# Editing a nanobody against a VapC family toxin

The target is a type II toxin-antitoxin system VapC family toxin from *Mucilaginibacter*.

Target sequence: MQLLIDTQAILWFQASDDRLSKTAKQLIEDPANQCYISMASLWEMAIKVALKKLDIEIGYENFYSYLIGKQFEILDITPYHLSKLTSMPHHHGDPFDRLIISQAISENLTIISADQHFKAYPASVVW

Starting nanobody, numbered sequentially along the chain: QVQLVETGGGLVQAGGSLRLSCAASGNLSFVLMMGWYRQAPGKQRELVAAILIGGYTLYADSVQGRFTISRDNAKNAVYLQMNSLTPEDTAVYFCNAFLVSESRRSSLVAYWGQGTQVTVSS

Computed backbone of the complex, before any changes:
Amino acid sequence: MQLLIDTQAILWFQASDDRLSKTAKQLIEDPANQCYISMASLWEMAIKVALKKLDIEIGYENFYSYLIGKQFEILDITPYHLSKLTSMPHHHGDPFDRLIISQAISENLTIISADQHFKAYPASVVW
Amino acid sequence: QVQLVETGGGLVQAGGSLRLSCAASGNLSFVLMMGWYRQAPGKQRELVAAILIGGYTLYADSVQGRFTISRDNAKNAVYLQMNSLTPEDTAVYFCNAFLVSESRRSSLVAYWGQGTQVTVSS
């Protein structure tokens, strides 16, 4: 499967946090699956750390090194993703989530997310 | 290429207000965020307020409820209304924009203004 892991799910995966579902953990760990992390998630984390609204226990730089060491693929944001975002309905207000959803639809990826708001969009979501 | 020019800084008494303006020019397609950072002498530059694509706003806790970021799309301008100022708000304030590059490589590009001084006297 081609998987796009949302921001909260990848934070829980790195921390071995039990809030990550068993299904999500198994999908991420399956070597047959290709896992992506959006640049939007890296951007969201950096902003929220700078505002002191997110605490990454190991620190942002160590978290980034962890992603690279696990060989997750970083999905760049393209002008096409932004164009898609501007035409999407506003089912909820989080711009980071809406950008991740636009990328998943555009690239035909399955999103790993616990957020029920994602189900309002024409994207495949698993948890 | 994007250019950002800040205006509206100056000297103000504690409890007073200022409105900073940031005029943006150039190709502003695909702007993800515009925001205001500040840097006091001997301190690290810190994010103060941001307005994201779609109009979503974020604030540092230290300014929440006192500062308001807004955007005028017709003028390509971003504003920071600063109320109830204290001496701790004294800093150089920088306008910033994050865009997706139009290059084939699709990377985030940051642009910065040159800054405007805000001084709050007691």
């Amino acid at each position: 499967m081609q998987l796009l892991i949302d921001t909260q799910a990848i934070l829980w995966f790195q921390a071995s946090d039990d809030r990550l579902s068993k299904t999500a953990k198994q999908l991420i760990e399956d070597p047959a699956n290709q896992c992506y992390i959006s640049m939007a998630s890296l951007w969201e984390m950096a902003i929220k750390v700078a505002l002191k609204k997110l605490d990454i226990e190991i620190g942002y730089e160590n978290f980034y090194s962890y992603l690279i060491g696990k060989q997750f693929e970083i999905l760049d944001i393209t002008p096409y993703h932004l164009s898609k975002l501007t035409s999407m309905p506003h089912h909820h207000g989080d711009p980071f989530d809406r950008l991740i959803i636009s990328q998943a639809i555009s690239e035909n990826l399955t999103i790993i997310s616990a957020d029920q708001h994602f189900k309002a969009y024409p994207a495949s979501v698993v948890w | 290429q994007v250019q950002l020019v800040e205006t509206g800084g100056g000297l103000v008494q504690a409890g007073g207000s200022l409105r900073l303006s940031c005029a943006a020019s150039g190709n502003l397609s695909f702007v993800l965020m515009m925001g205001w950072y500040r840097q006091a002498p001997g301190k690290q530059r810190e994010l103060v307020a941001a307005i994201l694509i779609g109009g979503y706003t974020l604030y540092a806790d230290s300014v929440q409820g006192r500062f308001t970021i807004s955007r005028d799309n017709a003028k390509n301008a971003v504003y920071l209304q600063m109320n109830s100022l204290t001496p701790e708000d004294t800093a150089v304030y920088f306008c910033n924009a994050f865009l997706v590059s139009e290059s084939r490589r699709s990377s985030l590009v940051a642009y910065w203004g040159q800054g405007t001084q805000v001084t709050v006297s007691s």

All structures and binding changes here are computational predictions, unconfirmed by measurement.

## Round 1: p.Phe30Tyr, p.Ile53Tyr and p.Ser107Gly

What do tyrosines in CDR1 and CDR2 do alongside a glycine in CDR3?

Predicted affinity rises, and this design becomes the template for further edits. Binder Ile53 touches only target Leu85, whereas Tyr53 also reaches Pro95 and Leu99 and hydrogen-bonds to the Pro95 backbone. A hydroxyl-tipped ring plausibly suits this nonpolar patch with its available carbonyl. Binder Tyr30 keeps phenylalanine's contacts with target Pro79 and Leu82, and Gly107 grazes target Ile77, where serine had no steady partner. No edit can be credited alone.

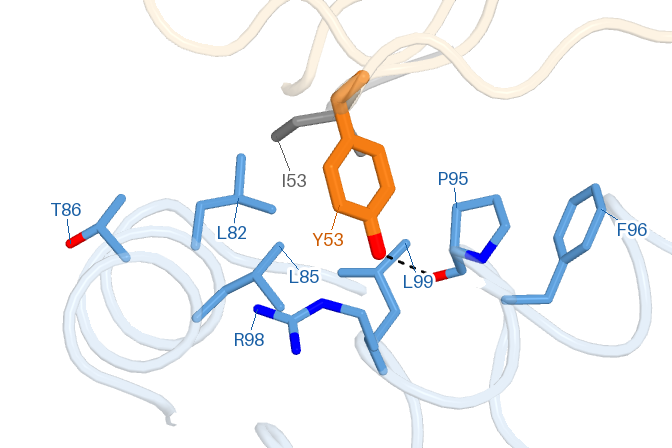
The p.Ile53Tyr edit, with the old side chain gray, the new one orange, and target residues including Leu85, Pro95 and Leu99 blue. These views use one predicted model apiece and draw its polar contacts as dashes; only those that persist from model to model count as bonds in the text.

## Round 2: p.Tyr30Arg and p.Leu52Tyr

How does the binder fare with arginine in CDR1 and another ring in CDR2?

The predicted effect is strongly negative, so the template stays. Its Tyr30 rests on target Pro79 and Leu82, and its Leu52 on target Trp43, Pro95 and Phe96. The variant cannot be placed reliably, so unwelcome charge or crowding on these nonpolar surfaces is only an inference.

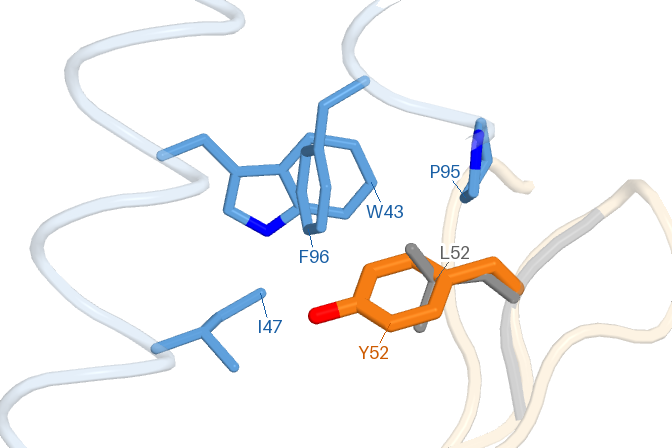
The p.Leu52Tyr edit laid onto the template's pose, near target Trp43, Pro95 and Phe96.

## Round 3: p.Tyr56Val, p.Gly107His and p.Leu108Asp

What follows when CDR2 takes a valine and CDR3 two polar residues?

The variant is inferior by the score and is dropped. It also sits differently: binder residue 56 moves from target Pro95 to target Ile58. Binder His107 trades glycine's faint touch on Ile77 for target Met39, Tyr64 and Ile74, plus a hydrogen bond to Asp76. Where binder Leu108 met Trp43, Asp108 hydrogen-bonds to target Tyr64 and touches Ile68. These new contacts apparently fail to compensate for the old arrangement.

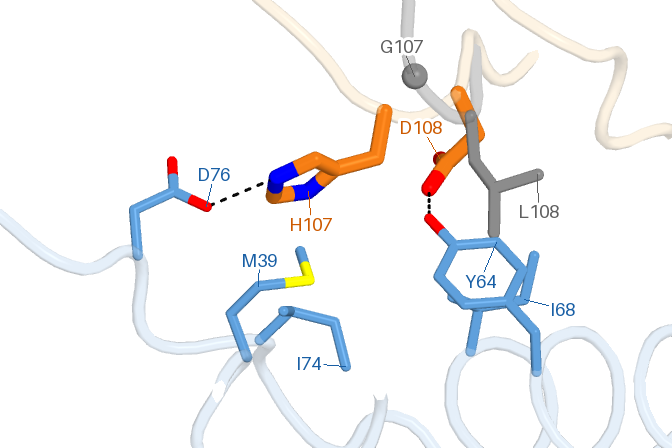
The p.Gly107His and p.Leu108Asp edits near target Met39, Tyr64 and Asp76, with the old binder laid onto the new pose.

## Round 4: p.Leu58His and p.Leu108Ile

What happens when a CDR2 leucine becomes histidine and a CDR3 leucine becomes isoleucine?

Predicted affinity falls sharply, and neither edit is kept. Template Leu58 lies against target Leu51 and Phe96, and Leu108 against target Trp43. Histidine may be too polar, or isoleucine may branch too near the backbone, but no dependable complex emerges to tell.

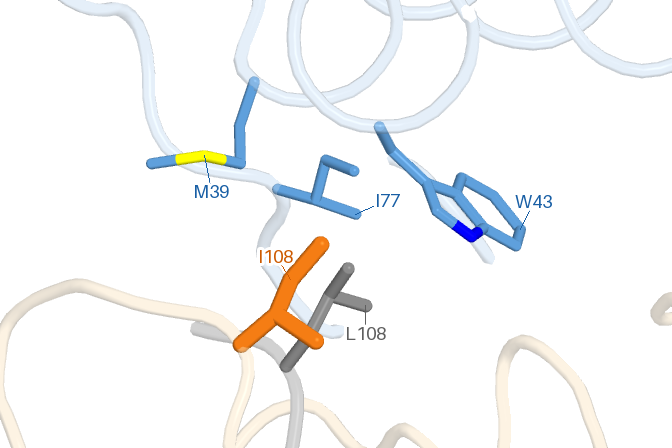
The p.Leu108Ile edit beside target Met39, Trp43 and Ile77.

## Round 5: p.Leu32Val and p.Val100Met

How does shortening a CDR1 side chain while lengthening one in CDR3 play out?

By the score, the result is far inferior to the template, which stands. Binder Leu32 spans target Trp43 and Leu82, while Val100 fits against target Ile77, Thr78, Pro79 and Leu82. The variant's placement is uncertain, but both replacements are nonpolar, suggesting that shape matters at one or both sites.

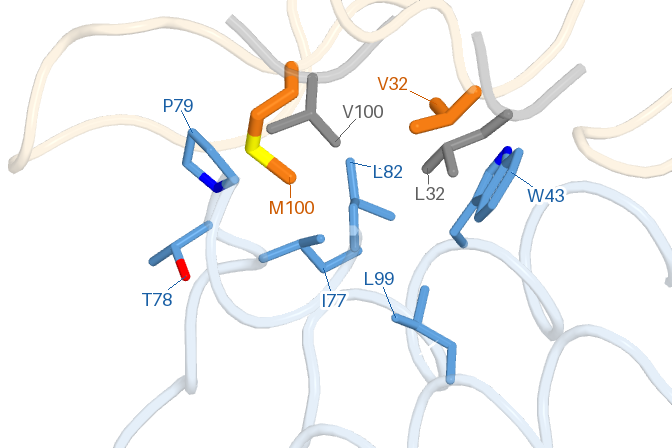
The p.Val100Met and p.Leu32Val edits with target Trp43, Ile77, Pro79 and Leu82.

## Round 6: p.Leu52Asp, p.Tyr53Phe and p.Tyr56Phe

What if CDR2 takes an aspartate and two phenylalanines?

The predicted effect is large and negative; the variant has no trustworthy pose and is discarded. Binder Asp52 would put charge where leucine meets target Trp43, Pro95 and Phe96. Phe53 lacks the hydroxyl for bonding to the target's Pro95 backbone, although Phe56 retains a ring that could lean on that proline. Their separate costs are unknown.

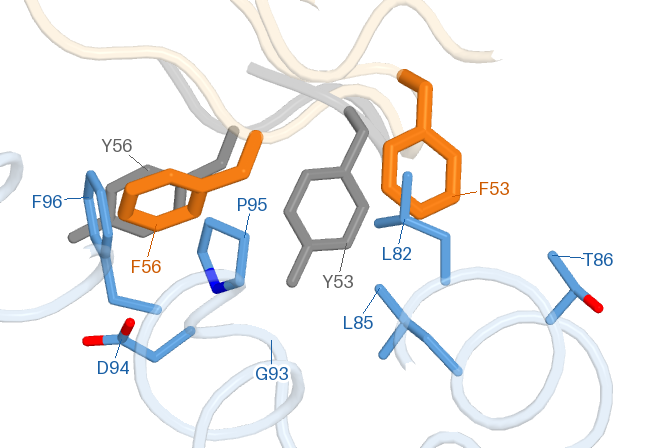
The p.Tyr53Phe and p.Tyr56Phe edits around target Leu85, Asp94 and Pro95.

## Round 7: p.Leu32Phe and p.Ser101Gly

Which way does the prediction move with phenylalanine in CDR1 and glycine in CDR3?

Predicted affinity falls steeply, leaving the template unchanged. A ring may crowd the space binder Leu32 fills by target Trp43 and Leu82. Binder Ser101 only brushes target Pro79, but glycine could loosen its loop. Without a reliable model of the complex, both remain guesses.

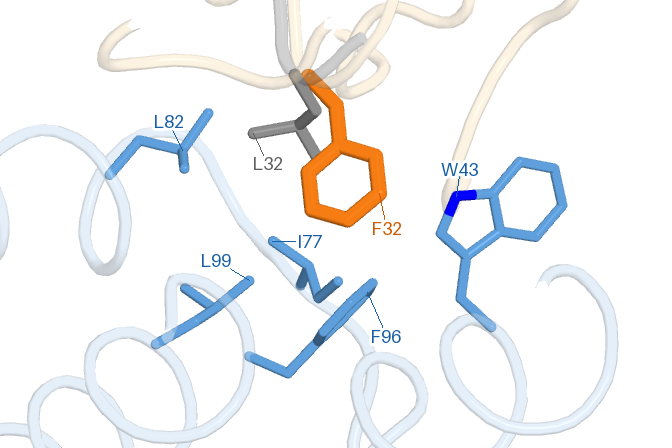
The p.Leu32Phe edit among target Trp43, Leu82 and Leu99.

## Round 8: p.Tyr30Phe, p.Leu52Val and p.Val100Ala

What comes of a smaller side chain in each CDR?

This design is far inferior by the score and is set aside. Binder residue 30 loses target Pro79, Val52 keeps target Pro95 but loses Trp43 and Phe96, and Ala100 retains only target Leu82 of valine's partners. Unedited binder Leu32 also parts from Leu82. The shorter side chains seem to leave the interface underfilled.

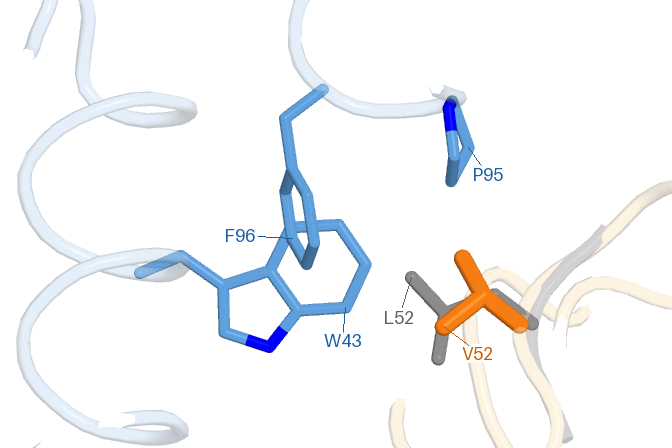
The p.Leu52Val edit facing target Trp43, Pro95 and Phe96.

## Round 9: p.Met33Gln, p.Tyr53Ile and p.Tyr56Glu

How do glutamine in CDR1 and isoleucine and glutamate in CDR2 compare with the template?

Their predicted effect is negative, so none carries forward. Binder Gln33 keeps methionine's contact with target Trp43 and adds a hydrogen bond there, but loses Ile47. Binder Ile53 holds only target Leu85, giving up Leu99, Pro95 and the backbone bond. Glu56 still touches target Pro95 but approaches Asp94, which probably repels it. Binder Leu52 also loses Trp43.

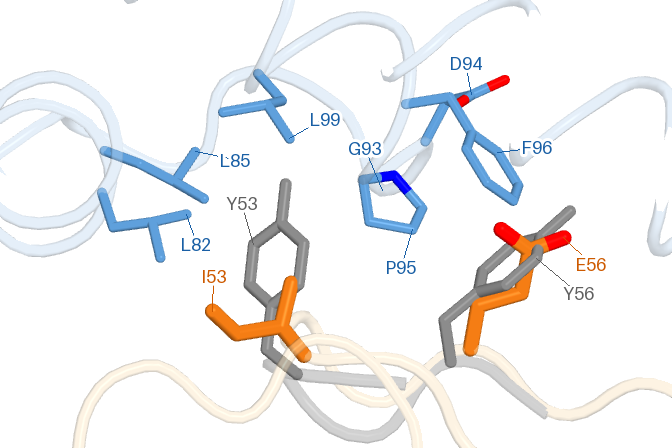
The p.Tyr53Ile and p.Tyr56Glu edits near target Leu85, Asp94 and Pro95.

## Round 10: p.Tyr56Met and p.Tyr59Arg

What results from turning two CDR2 tyrosines into methionine and arginine?

Predicted affinity falls a long way, with no clear binding mode, and the template remains. Its Tyr56 leans on target Pro95, a contact that rings often suit. Its Tyr59 bonds to target Lys53 through the backbone, which arginine could also do, so that contact does not explain the loss.

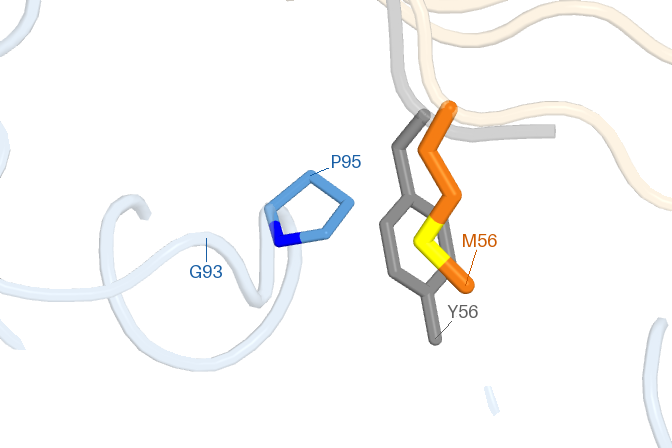
The p.Tyr56Met edit beside target Gly93 and Pro95.

## Round 11: p.Leu58Met and p.Leu99Lys

What happens when leucines become methionine in CDR2 and lysine in CDR3?

The predicted effect is positive, and both edits enter the template. Binder Met58 preserves leucine's contacts with target Leu51 and Phe96 and extends to Ile47 and Lys48. Its longer, flexible, nonpolar chain may follow this helical surface more closely. Binder residue 99 has no steady partner before or after, making Met58 the likelier contributor, though it is not tested alone.

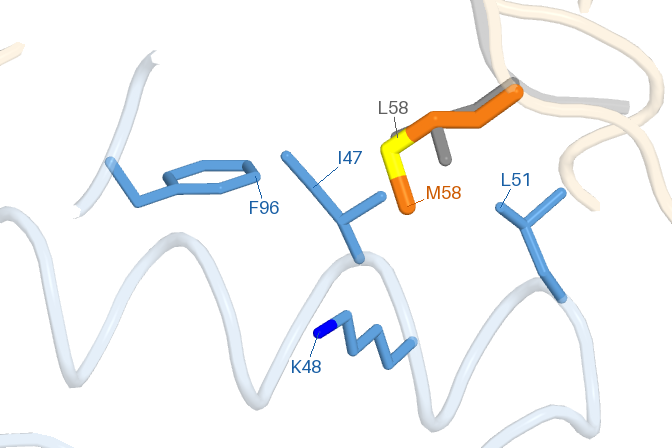
The p.Leu58Met edit with target Ile47, Lys48, Leu51 and Phe96.

## Round 12: p.Tyr53Met and p.Met58Gln

How does CDR2 fare with methionine at 53 and glutamine at 58?

The variant is far inferior by the score and goes no further. Binder Met53 cannot reproduce tyrosine's hydrogen bond to target Pro95, and Gln58 would bring a polar amide to target Ile47, Leu51 and Phe96. Either could matter, but the bound geometry is unresolved.

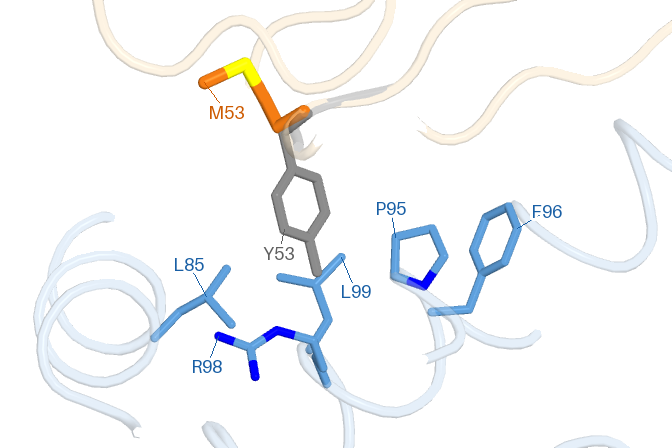
The p.Tyr53Met edit laid onto the template's pose, near target Leu85, Pro95 and Leu99.

## Round 13: p.Tyr53Phe, p.Val100Phe and p.Leu108Val

What do phenylalanines in CDR2 and CDR3 do together with a CDR3 valine?

Predicted affinity falls heavily, and the template holds. Binder Phe53 forfeits the bond to target Pro95, Phe100 may overfill valine's place by target Ile77 and Leu82, and Val108 may stop short of target Trp43. No credible pose is available to check these ideas.

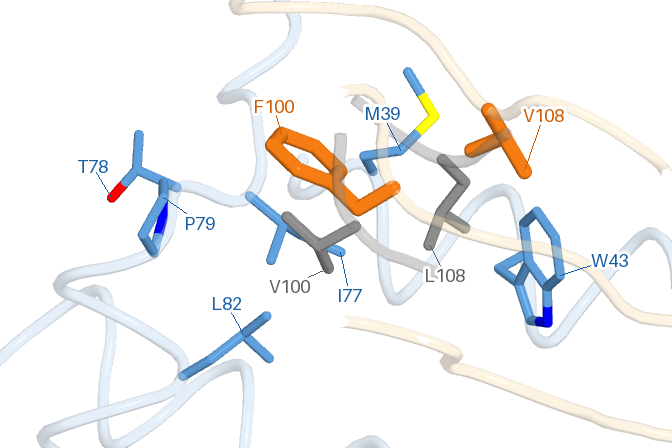
The p.Val100Phe and p.Leu108Val edits with target Trp43, Ile77 and Leu82.

## Round 14: p.Leu32Trp and p.Met33Leu

What if neighbouring CDR1 residues become tryptophan and leucine?

The predicted effect is strongly negative, and both edits are rejected. Template Leu32 and Met33 share target Trp43, also touching Leu82 and Ile47 respectively. The variant's orientation is uncertain. Valine, phenylalanine and tryptophan at 32 all accompany large losses, hinting at a leucine-shaped space, although each comes with another edit.

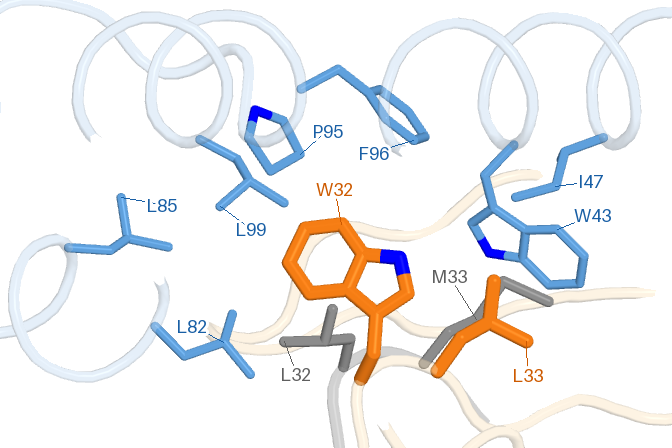
The p.Leu32Trp and p.Met33Leu edits around target Trp43, Ile47 and Leu82.

## Round 15: p.Tyr30Arg and p.Leu52Lys

How does the design respond to positive charges in CDR1 and CDR2?

It is far inferior by the score, lacks a convincing pose and is not kept. Binder Tyr30 covers target Pro79 and Leu82, and Leu52 covers target Trp43, Pro95 and Phe96. Burying charge on either patch would probably cost hydration without earning a salt bridge.

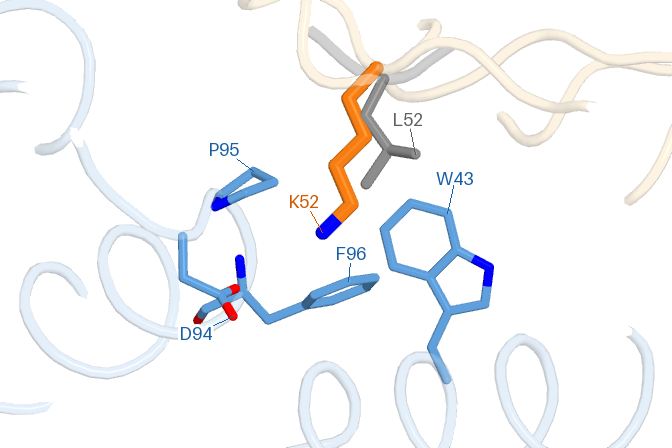
The p.Leu52Lys edit laid onto the template's pose, near target Trp43, Asp94 and Phe96.

## Round 16: p.Tyr53Ile and p.Met58Glu

What follows from isoleucine and glutamate at these CDR2 positions?

Predicted affinity falls greatly, so the template is retained. Binder Ile53 cannot make tyrosine's bond to target Pro95, and Glu58 would put charge by target Ile47, Leu51 and Phe96, albeit near Lys48. Earlier Ile53 designs settle into a pose and this one does not, casting suspicion on the glutamate.

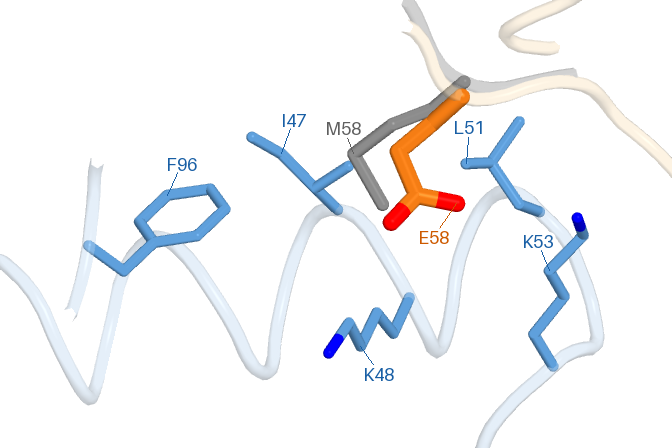
The p.Met58Glu edit among target Ile47, Lys48, Leu51 and Phe96.

## Round 17: p.Tyr53Asn and p.Arg104Ile

Where do asparagine in CDR2 and isoleucine in CDR3 lead?

The predicted effect is markedly negative, a large loss with no secure placement, and the template stays. Asparagine can hydrogen-bond but probably lacks binder Tyr53's reach across target Leu85, Pro95 and Leu99. Binder Arg104 has no lasting target contact, so contacts say little about its role.

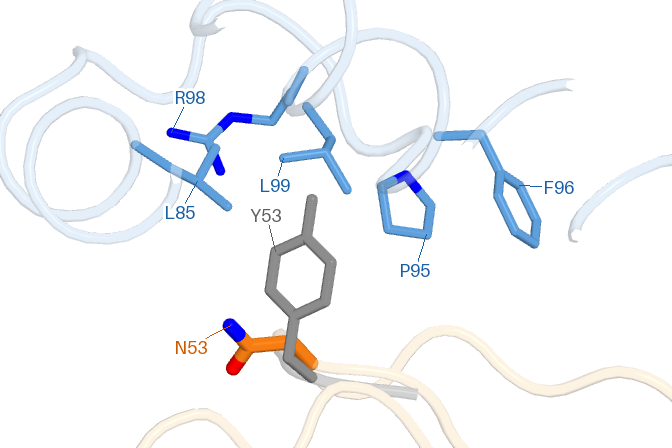
The p.Tyr53Asn edit beside target Leu85, Pro95 and Leu99.

## Round 18: p.Phe98Asp and p.Ala110Ser

What happens when two nonpolar CDR3 residues become aspartate and serine?

Predicted affinity rises, and both edits join the template. Binder Asp98 keeps phenylalanine's contact with target Trp43 and adds a hydrogen bond, presumably to the indole NH. Binder residue 110 has no steady contact in either form. In the framework, Glu46 gains a salt bridge with target Lys52, and Leu47 a backbone-to-backbone hydrogen bond with target Ala50. The smaller aspartate may let the binder settle closer, but the two edits are not separated.

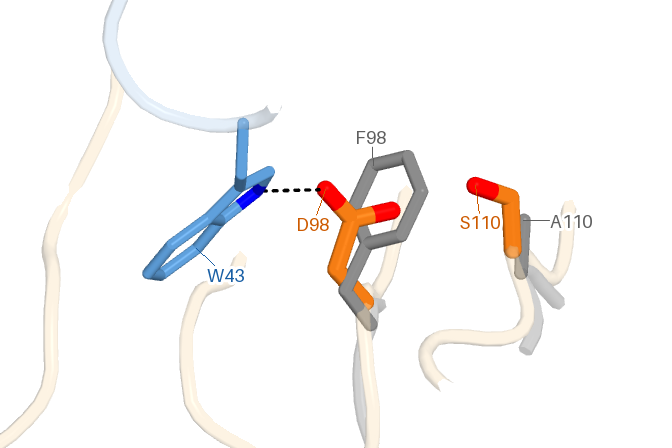
The p.Phe98Asp and p.Ala110Ser edits with target Trp43.

## The final design

The best design carries p.Phe30Tyr, p.Ile53Tyr, p.Leu58Met, p.Phe98Asp, p.Leu99Lys, p.Ser107Gly and p.Ala110Ser. It is far superior to the start by the score, and its interface is predicted with confidence.

Final sequence: QVQLVETGGGLVQAGGSLRLSCAASGNLSYVLMMGWYRQAPGKQRELVAAILYGGYTMYADSVQGRFTISRDNAKNAVYLQMNSLTPEDTAVYFCNADKVSESRRSGLVSYWGQGTQVTVSS

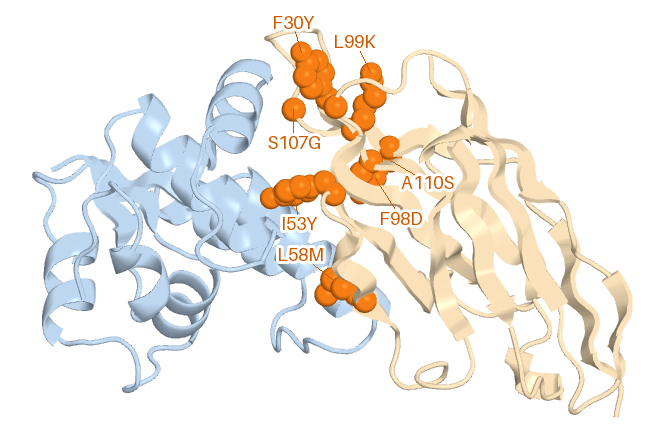
The whole final complex, with the target pale blue, the binder pale orange, and side chains that differ from the start as orange spheres.

## What this target wants from a binder

The predictions favor a closely fitted, mostly nonpolar surface around target Trp43, supplied by binder Leu32, Met33, Leu52 and Leu108. Binder Tyr30 and a compact Val100 cover target Pro79 and Leu82, Tyr56 lays a ring on target Pro95, and a flexible Met58 spans target Ile47, Lys48, Leu51 and Phe96.

Polar groups are favored where they have a specific partner: binder Tyr53 with the target's Pro95 backbone, Asp98 with target Trp43, and framework Glu46 and Asp61 with target Lys52 and Lys53. Binder Leu47 and Tyr59 add backbone hydrogen bonds.

The predictions disfavor designs that replace binder Tyr53, resize residues 32, 52 or 100, make 58 polar, or put charge at 30, 52, 56 or 108. Because every round combines edits, these preferences are inferred from patterns across variants.